The target is a peptidase A2 domain-containing protein from Chloroflexota.

Target sequence: MSTYDTTYDPPAPVLDVTVTSVVNRRRSLRALLDTGSDITAIPHSLMERLQLYPIGRLQLEDVEATTRMVLTYAVQLTIGDLSIPRLEVILTGLDFAVIGRDVLNRLYLLLNGPELDFHLETTPFLSPKDPNVD

Starting antibody Fv, numbered sequentially along each chain: VH: EVKLEESGGGLVQPGGSLKLSCAASGFSDDYLWQSWVRQTPDKRLELVAATRFFRNEKYYPDSVKGRFTISRDRAKNTLYLQMSSLKSEDTAMYYCTRFVLDPGEQYMYWGQGTLVTVSA VL: DIVMTQSQKFMSTSVGDRVTVTCKASQNVNRLLAWYQQKPGQSPKGLIYSAALRFSGVPDRFIGSGSGTDFTLTISNVQSGDLAEYFCQQFFSFPDTFGAGTKLELK

A model of the two together, with the target as the first chain:
Amino acid sequence: MSTYDTTYDPPAPVLDVTVTSVVNRRRSLRALLDTGSDITAIPHSLMERLQLYPIGRLQLEDVEATTRMVLTYAVQLTIGDLSIPRLEVILTGLDFAVIGRDVLNRLYLLLNGPELDFHLETTPFLSPKDPNVD
Amino acid sequence: EVKLEESGGGLVQPGGSLKLSCAASGFSDDYLWQSWVRQTPDKRLELVAATRFFRNEKYYPDSVKGRFTISRDRAKNTLYLQMSSLKSEDTAMYYCTRFVLDPGEQYMYWGQGTLVTVSA
Amino acid sequence: DIVMTQSQKFMSTSVGDRVTVTCKASQNVNRLLAWYQQKPGQSPKGLIYSAALRFSGVPDRFIGSGSGTDFTLTISNVQSGDLAEYFCQQFFSFPDTFGAGTKLELK
Repeated sequence: MSTYDTTYDPPAPVLDVTVTSVVNRRRSLRALLDTGSDITAIPHSLMERLQLYPIGRLQLEDVEATTRMVLTYAVQLTIGDLSIPRLEVILTGLDFAVIGRDVLNRLYLLLNGPELDFHLETTPFLSPKDPNVD
Repeated sequence: EVKLEESGGGLVQPGGSLKLSCAASGFSDDYLWQSWVRQTPDKRLELVAATRFFRNEKYYPDSVKGRFTISRDRAKNTLYLQMSSLKSEDTAMYYCTRFVLDPGEQYMYWGQGTLVTVSA
Repeated sequence: DIVMTQSQKFMSTSVGDRVTVTCKASQNVNRLLAWYQQKPGQSPKGLIYSAALRFSGVPDRFIGSGSGTDFTLTISNVQSGDLAEYFCQQFFSFPDTFGAGTKLELK
């Protein structure tokens, strides 16, 4: 169980991740879990620190249906015990990573907004055991 | 043992159809790109279809658009190329490829190819 | 479509030499350029991606460089096994076009 980060307004499900480049440079950073994003993005400021090389391109469409071509990069993403060795990412001007459905669709996510906590697991959530087995 | 194995090539009349298969074995199921690349008798290489691993976007050059369709069966780890309205210009060796990029395994894999001959 | 030009169709060399294969794009392709090696009777083999990064298992005597429109593949200390055809490919703008190839031959 993890707590929403209240330094965000409104509070957000944010956690630490580690990003490792193809040349084995790595950095840890804050990452927002974002079901509204198709693809994971990492800060542009990491480009030199991780020695990122472009490995592809894709066309992004924003909420106003404007499209643009962006370069993509390959990284390993580590979230706790989970490691995703081949993740194609884009860059963002934000100072935190945005974890999109490319990652989230591999995981089980429970967002408990009323309590400002969340769970991110590699296995399905189990039903609570009925304390009155009758 | 990592292997891409193409099949389904052969001799076909102009206007005919073929379906190529590319069976993958020995791979983890994590890769970035799959594609079909053909090499014509003069040794020139041309990408004829491509798709991403995590997005089902499909790309075709104008030379084959509307005639060729890339598809995949993830359960069988098999890539397909459906070819129709074949022309003599489509005569080539057809390779499937995978672009794999992770720590310690950074490869562009090519199969051995399957020959397609379009002749009257 | 982006045209990839390899101006030398053939290059002669000797074992131990240094050779440079060139590739020019008709438009800026950033660093999204790959190099392939094809030996007679074999499928192509990946050498370089992103202009300068070697695929796993590729000897460090294969050196890719360039960005934008002008790219090179340099082979130092040429071995007999390096006598092959070399192709560049851009993957910046679809369709991902190839150069016509440069065949490296023994003098």

All structures and binding effects described here are computed, not measured.

What happens when heavy-chain D102S in CDR-H3 is paired with light-chain S93D in CDR-L3? The design is predicted to bind better and becomes the running best, with both mutations carried forward. The serine keeps the aspartate's packing on target P85 but gives up its salt bridge to R86, while light-chain position 93 makes no steady contact either way. Heavy-chain F54 gains packing on target L87 and R106, but neither mutation can be credited individually.

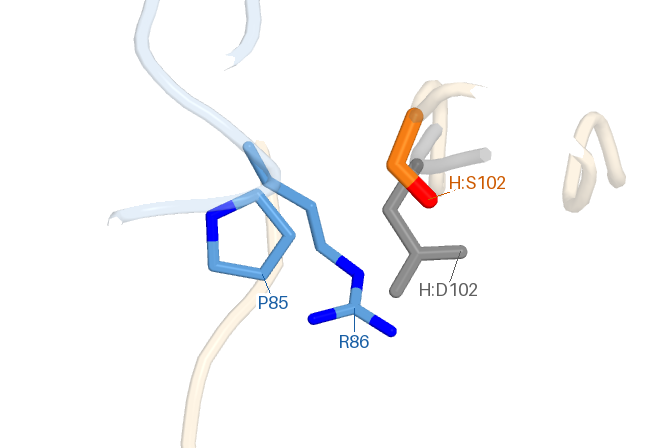
Heavy-chain D102S beside target P85 and R86, with the old side chain gray, the new one orange and target residues blue. In every panel, a dashed line is a polar contact in that particular model; the discussion ignores those that don't recur across predictions.

How do heavy-chain V100D and P103Q, both in CDR-H3, compare with the running best? The modelled interface deteriorates. The valine packs on target R86 and the proline on Q76, whereas neither replacement holds a steady contact. Heavy-chain S28, D30 and L32 also lose interactions with target R86.

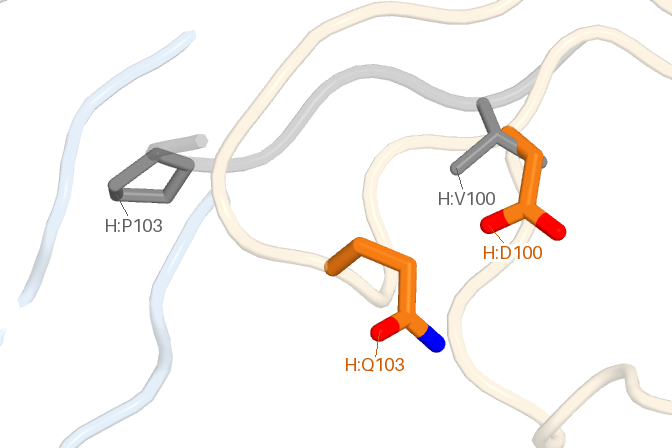
Heavy-chain V100D and P103Q, with the old binder laid onto the new pose.

What follows from heavy-chain Y31R in CDR-H1 together with P103G? Predicted binding is far worse. The tyrosine only grazes target R86, while the arginine brings positive charge near target R106. The glycine loses the proline's packing on target Q76, and the pose shifts. Charge repulsion and a more flexible CDR-H3 could both contribute.

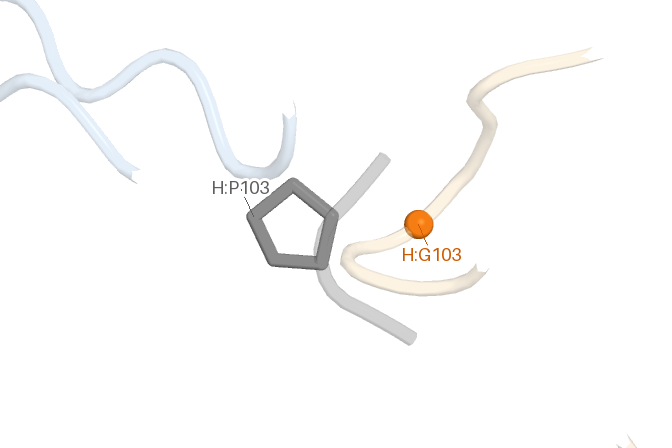
Heavy-chain P103G, with the old binder laid onto the new pose.

What is the effect of heavy-chain S102F with the light-chain framework mutation Y49G? This design is predicted to bind more weakly. The phenylalanine trades the serine's contact with target P85 for A74, R86 and L87. Glycine, however, removes the tyrosine's packing on target I55, a hydrophobic contact whose loss may outweigh any gain.

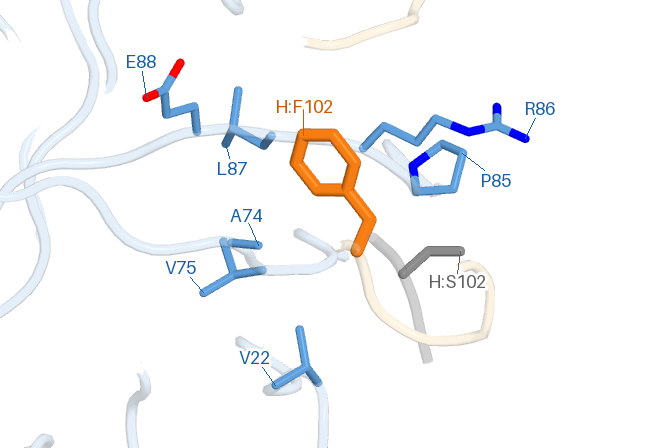
Heavy-chain S102F among target A74, P85, R86 and L87.

How does the design fare with heavy-chain R52Y in CDR-H2 and G104W in CDR-H3? It is inferior by the score. The arginine forms a salt bridge with target E88 and a hydrogen bond to the R57 backbone, and the neutral tyrosine keeps neither. Tryptophan packs on target Q76 and P85 where glycine only skims V22, apparently without compensating.

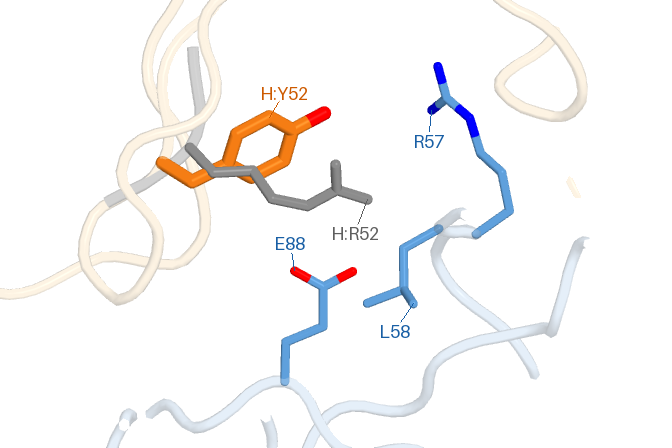
Heavy-chain R52Y near target R57, L58 and E88.

What about heavy-chain G104T with light-chain L32Q in CDR-L1? The modelled interface deteriorates sharply. The threonine finds no steady contact. The leucine lies across target P54, I55 and G56, but glutamine keeps only P54, suggesting that a polar side chain suits this nonpolar patch poorly. Either mutation may share in the loss.

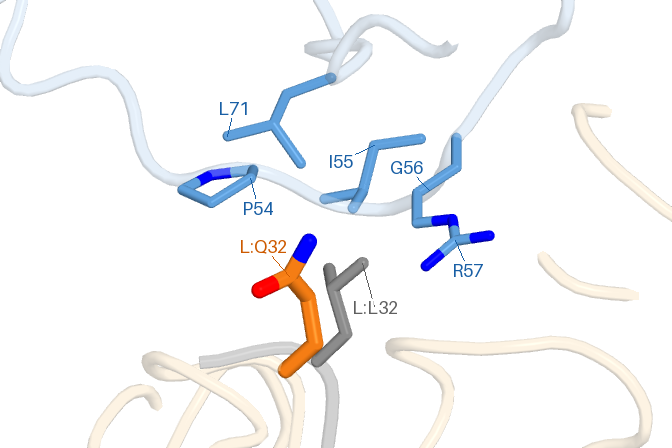
Light-chain L32Q beside target P54, I55 and G56.

What does light-chain S50D in CDR-L2 do by itself? The antibody is predicted to bind far more weakly. Serine hydrogen-bonds to the backbone of target P54, whereas aspartate merely packs there. A likely reason is that a carboxylate cannot donate a hydrogen bond to the backbone carbonyl and is costly to shield from water.

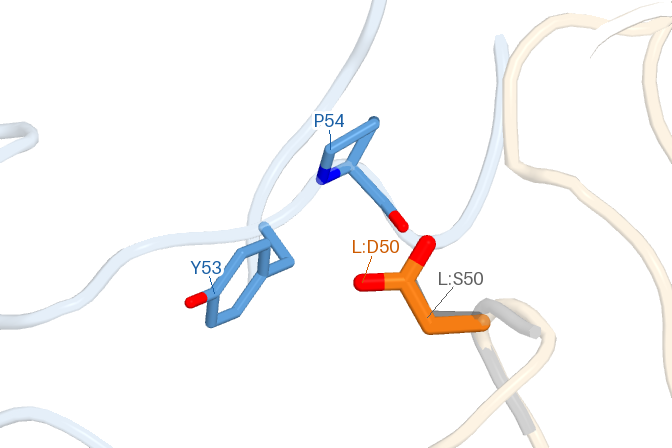
Light-chain S50D beside target Y53 and P54.

Where does a round of light-chain N30R in CDR-L1 and L53M in CDR-L2 lead? Predicted binding is about the same, and the running best stands. Arginine, like the asparagine before it, only brushes target L71. Methionine preserves the leucine's packing on target Y53, as befits a similarly hydrophobic side chain.

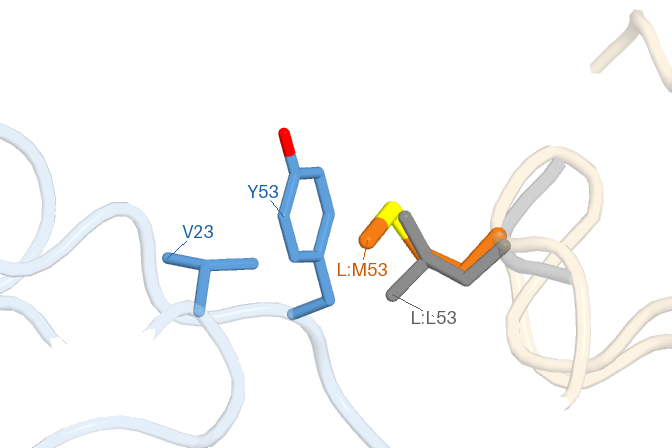
Light-chain L53M near target V23 and Y53.

What comes of adding a hydroxyl through light-chain F94Y in CDR-L3? The design is level by the score and is not kept. Tyrosine packs on target R57, which phenylalanine hardly reaches, but light-chain F92 loses its contact with target M69.

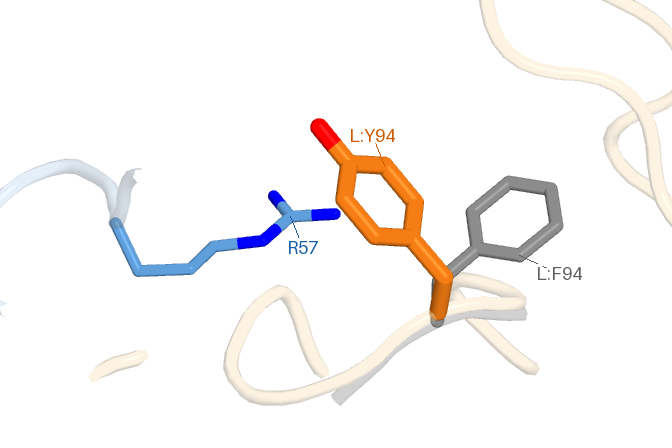
Light-chain F94Y beside target R57.

How do heavy-chain Y31P and light-chain R31L, in the first CDR of each chain, perform? Together they are predicted to bind worse. The leucine packs on target P54 in place of the arginine's partner, Y53. Proline grazes target R86 as tyrosine does, but heavy-chain S28 loses its hydrogen bond to that arginine, perhaps because proline constrains CDR-H1.

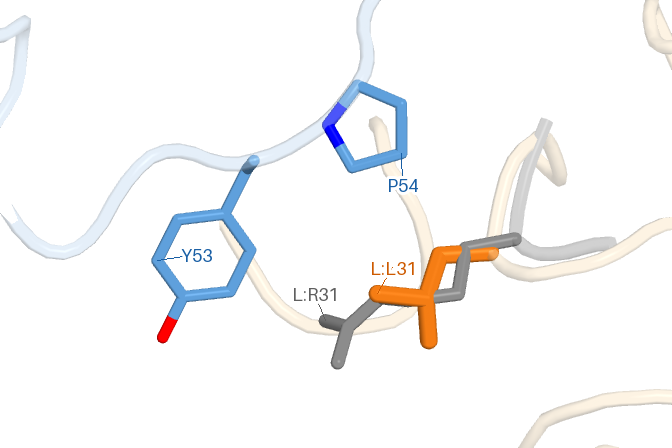
Light-chain R31L beside target Y53 and P54.

And if heavy-chain Y31P is paired with light-chain N30D? The result is inferior by the score. Aspartate retains the asparagine's faint contact with target P54 and L71, while proline has no steady partner. Heavy-chain S28 again loses its bond to target R86, as does D30 its salt bridge. The shared proline is a suspect, though it is not tested alone.

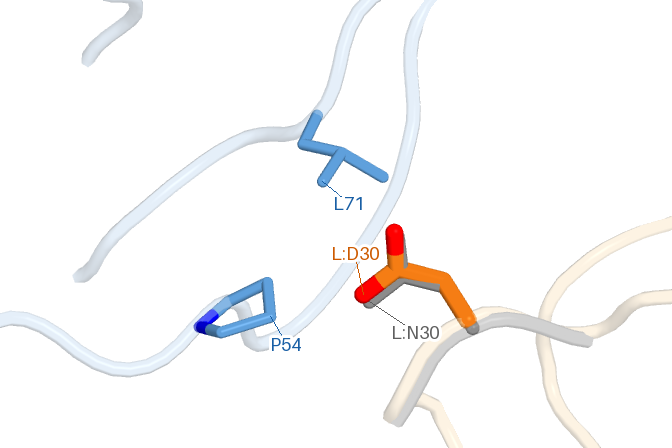
Light-chain N30D near target P54 and L71.

What changes with heavy-chain E105G in CDR-H3? The design is predicted to bind more weakly. The glutamate's salt bridge to target R86 disappears, and glycine makes no steady contact. Heavy-chain S28, D30 and L32 lose interactions with R86 too, suggesting that acidic character in this loop helps position the target arginine.

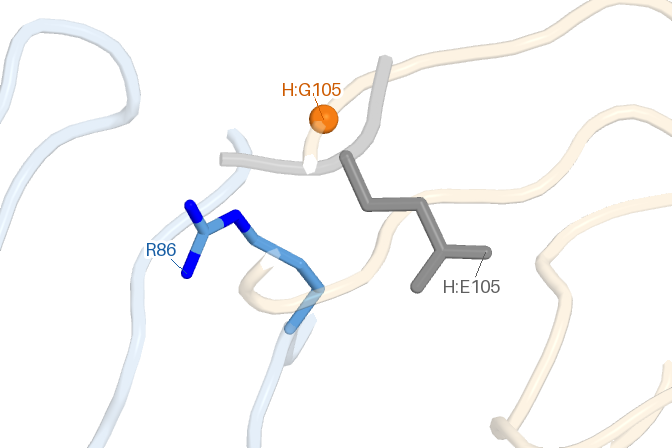
Heavy-chain E105G near target R86.

How does heavy-chain V100D behave on its own? It is predicted to bind more tightly and joins the running best. Aspartate packs on target R86 as valine does, and heavy-chain G104 and Q106 gain hydrogen bonds to the target V22 backbone. No salt bridge appears at position 100, and that of heavy-chain E105 is lost, so the benefit may come from how the loop settles. This also points to P103Q, alone or in combination, as the problem in the second round.

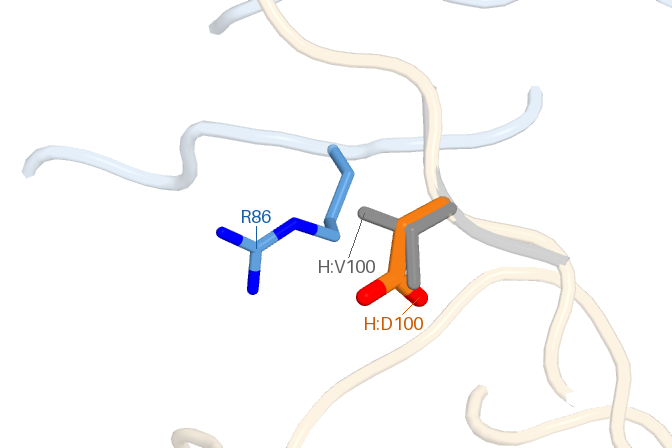
Heavy-chain V100D beside target R86.

What results from heavy-chain F54I in CDR-H2 with light-chain F91M in CDR-L3? The modelled interface holds about steady, and neither is kept. Isoleucine packs on target I39, L58 and E88 instead of the phenylalanine's I84, L87, D102 and R106. Light-chain position 91 loses its backbone hydrogen bond to target R57, but heavy-chain R55 gains a salt bridge to target D38, possibly offsetting this.

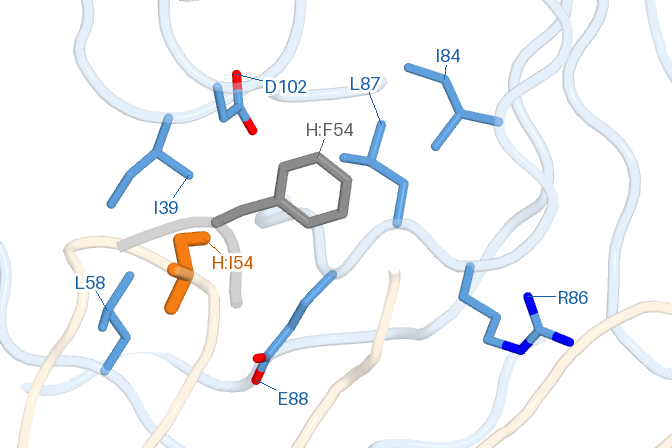
Heavy-chain F54I among target I39, L58, I84, L87, E88 and D102.

What does heavy-chain G104P do to the running best? The variant is predicted to bind worse. Glycine makes a backbone-to-backbone hydrogen bond with target V22, while proline makes no steady contact. Proline lacks an amide hydrogen, but tryptophan and threonine also appear here in inferior designs, so the loop may need glycine's conformational freedom.

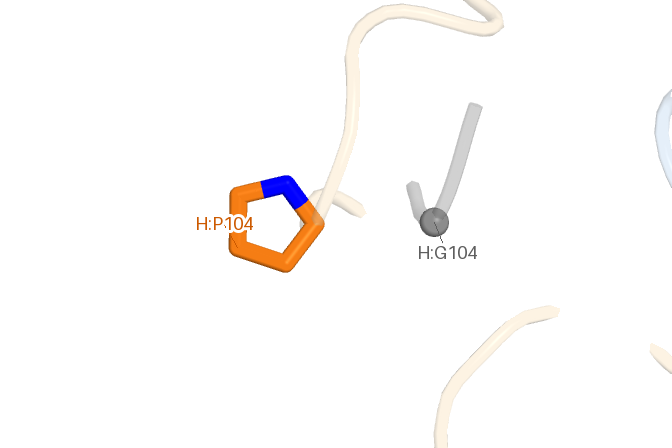
Heavy-chain G104P, with the old binder laid onto the new pose.

How does heavy-chain F54I fare alongside E57L in the same loop? The score is essentially unchanged, and the running best remains. Isoleucine again moves to target I39, L58 and E88, and leucine just reaches L58 where glutamate has no steady contact. Heavy-chain R55 pairs with target D38, but heavy-chain G104 loses its bond to target V22, so gains and losses seem to cancel.

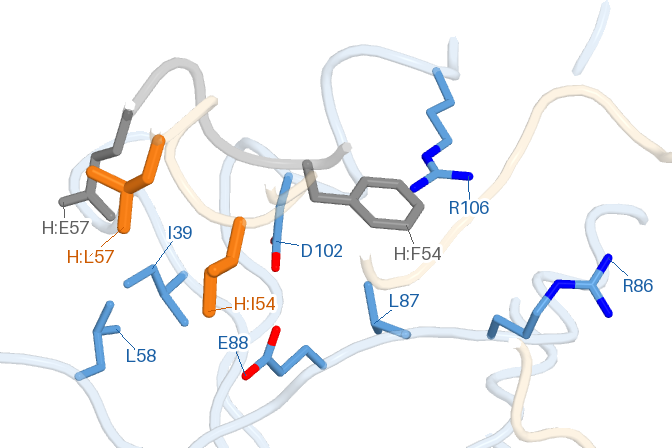
Heavy-chain F54I and E57L, with target I39, L58, L87 and E88 among the residues shown.

The overall best carries heavy-chain V100D and D102S and light-chain S93D. It has a confidently modelled interface and is predicted to bind far better than the start.

Final sequence: VH: EVKLEESGGGLVQPGGSLKLSCAASGFSDDYLWQSWVRQTPDKRLELVAATRFFRNEKYYPDSVKGRFTISRDRAKNTLYLQMSSLKSEDTAMYYCTRFDLSPGEQYMYWGQGTLVTVSA VL: DIVMTQSQKFMSTSVGDRVTVTCKASQNVNRLLAWYQQKPGQSPKGLIYSAALRFSGVPDRFIGSGSGTDFTLTISNVQSGDLAEYFCQQFFDFPDTFGAGTKLELK

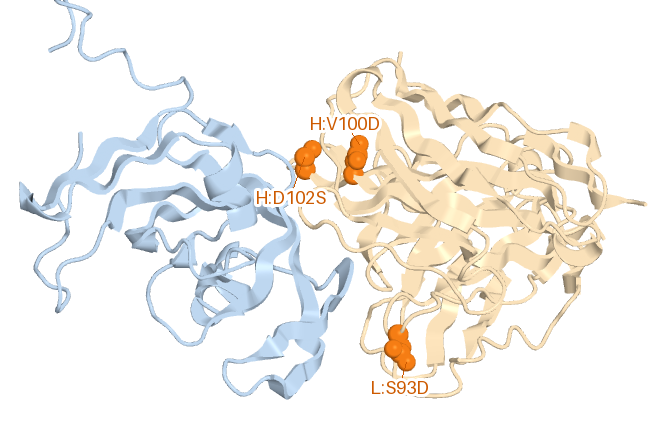
The final complex, with the target pale blue, the binder pale orange and the side chains that differ from the start as orange spheres.

The predictions favor a binder that surrounds target R86 with a hydroxyl at heavy-chain 28, acids at 30 and 100 and a hydrophobic side chain at 32. In CDR-H3 they favor P103 against target T20 and Q76, and G104 bonding to the V22 backbone. Heavy-chain R52 supplies positive charge for target E88, while heavy-chain 54 appears to accept either phenylalanine or isoleucine.

Target Y53 through G56 suits mostly hydrophobic or aromatic partners: heavy-chain F99 and L101 and light-chain L32, Y49 and L53. Beside them, the predictions favor a small hydrogen-bond donor at light-chain 50. The clearest mutations to avoid are light-chain S50D, heavy-chain G104P and, at least with valine at position 100, heavy-chain E105G. Paired mutations also caution against replacing heavy-chain Y31 or P103, or thinning the packing on target I55.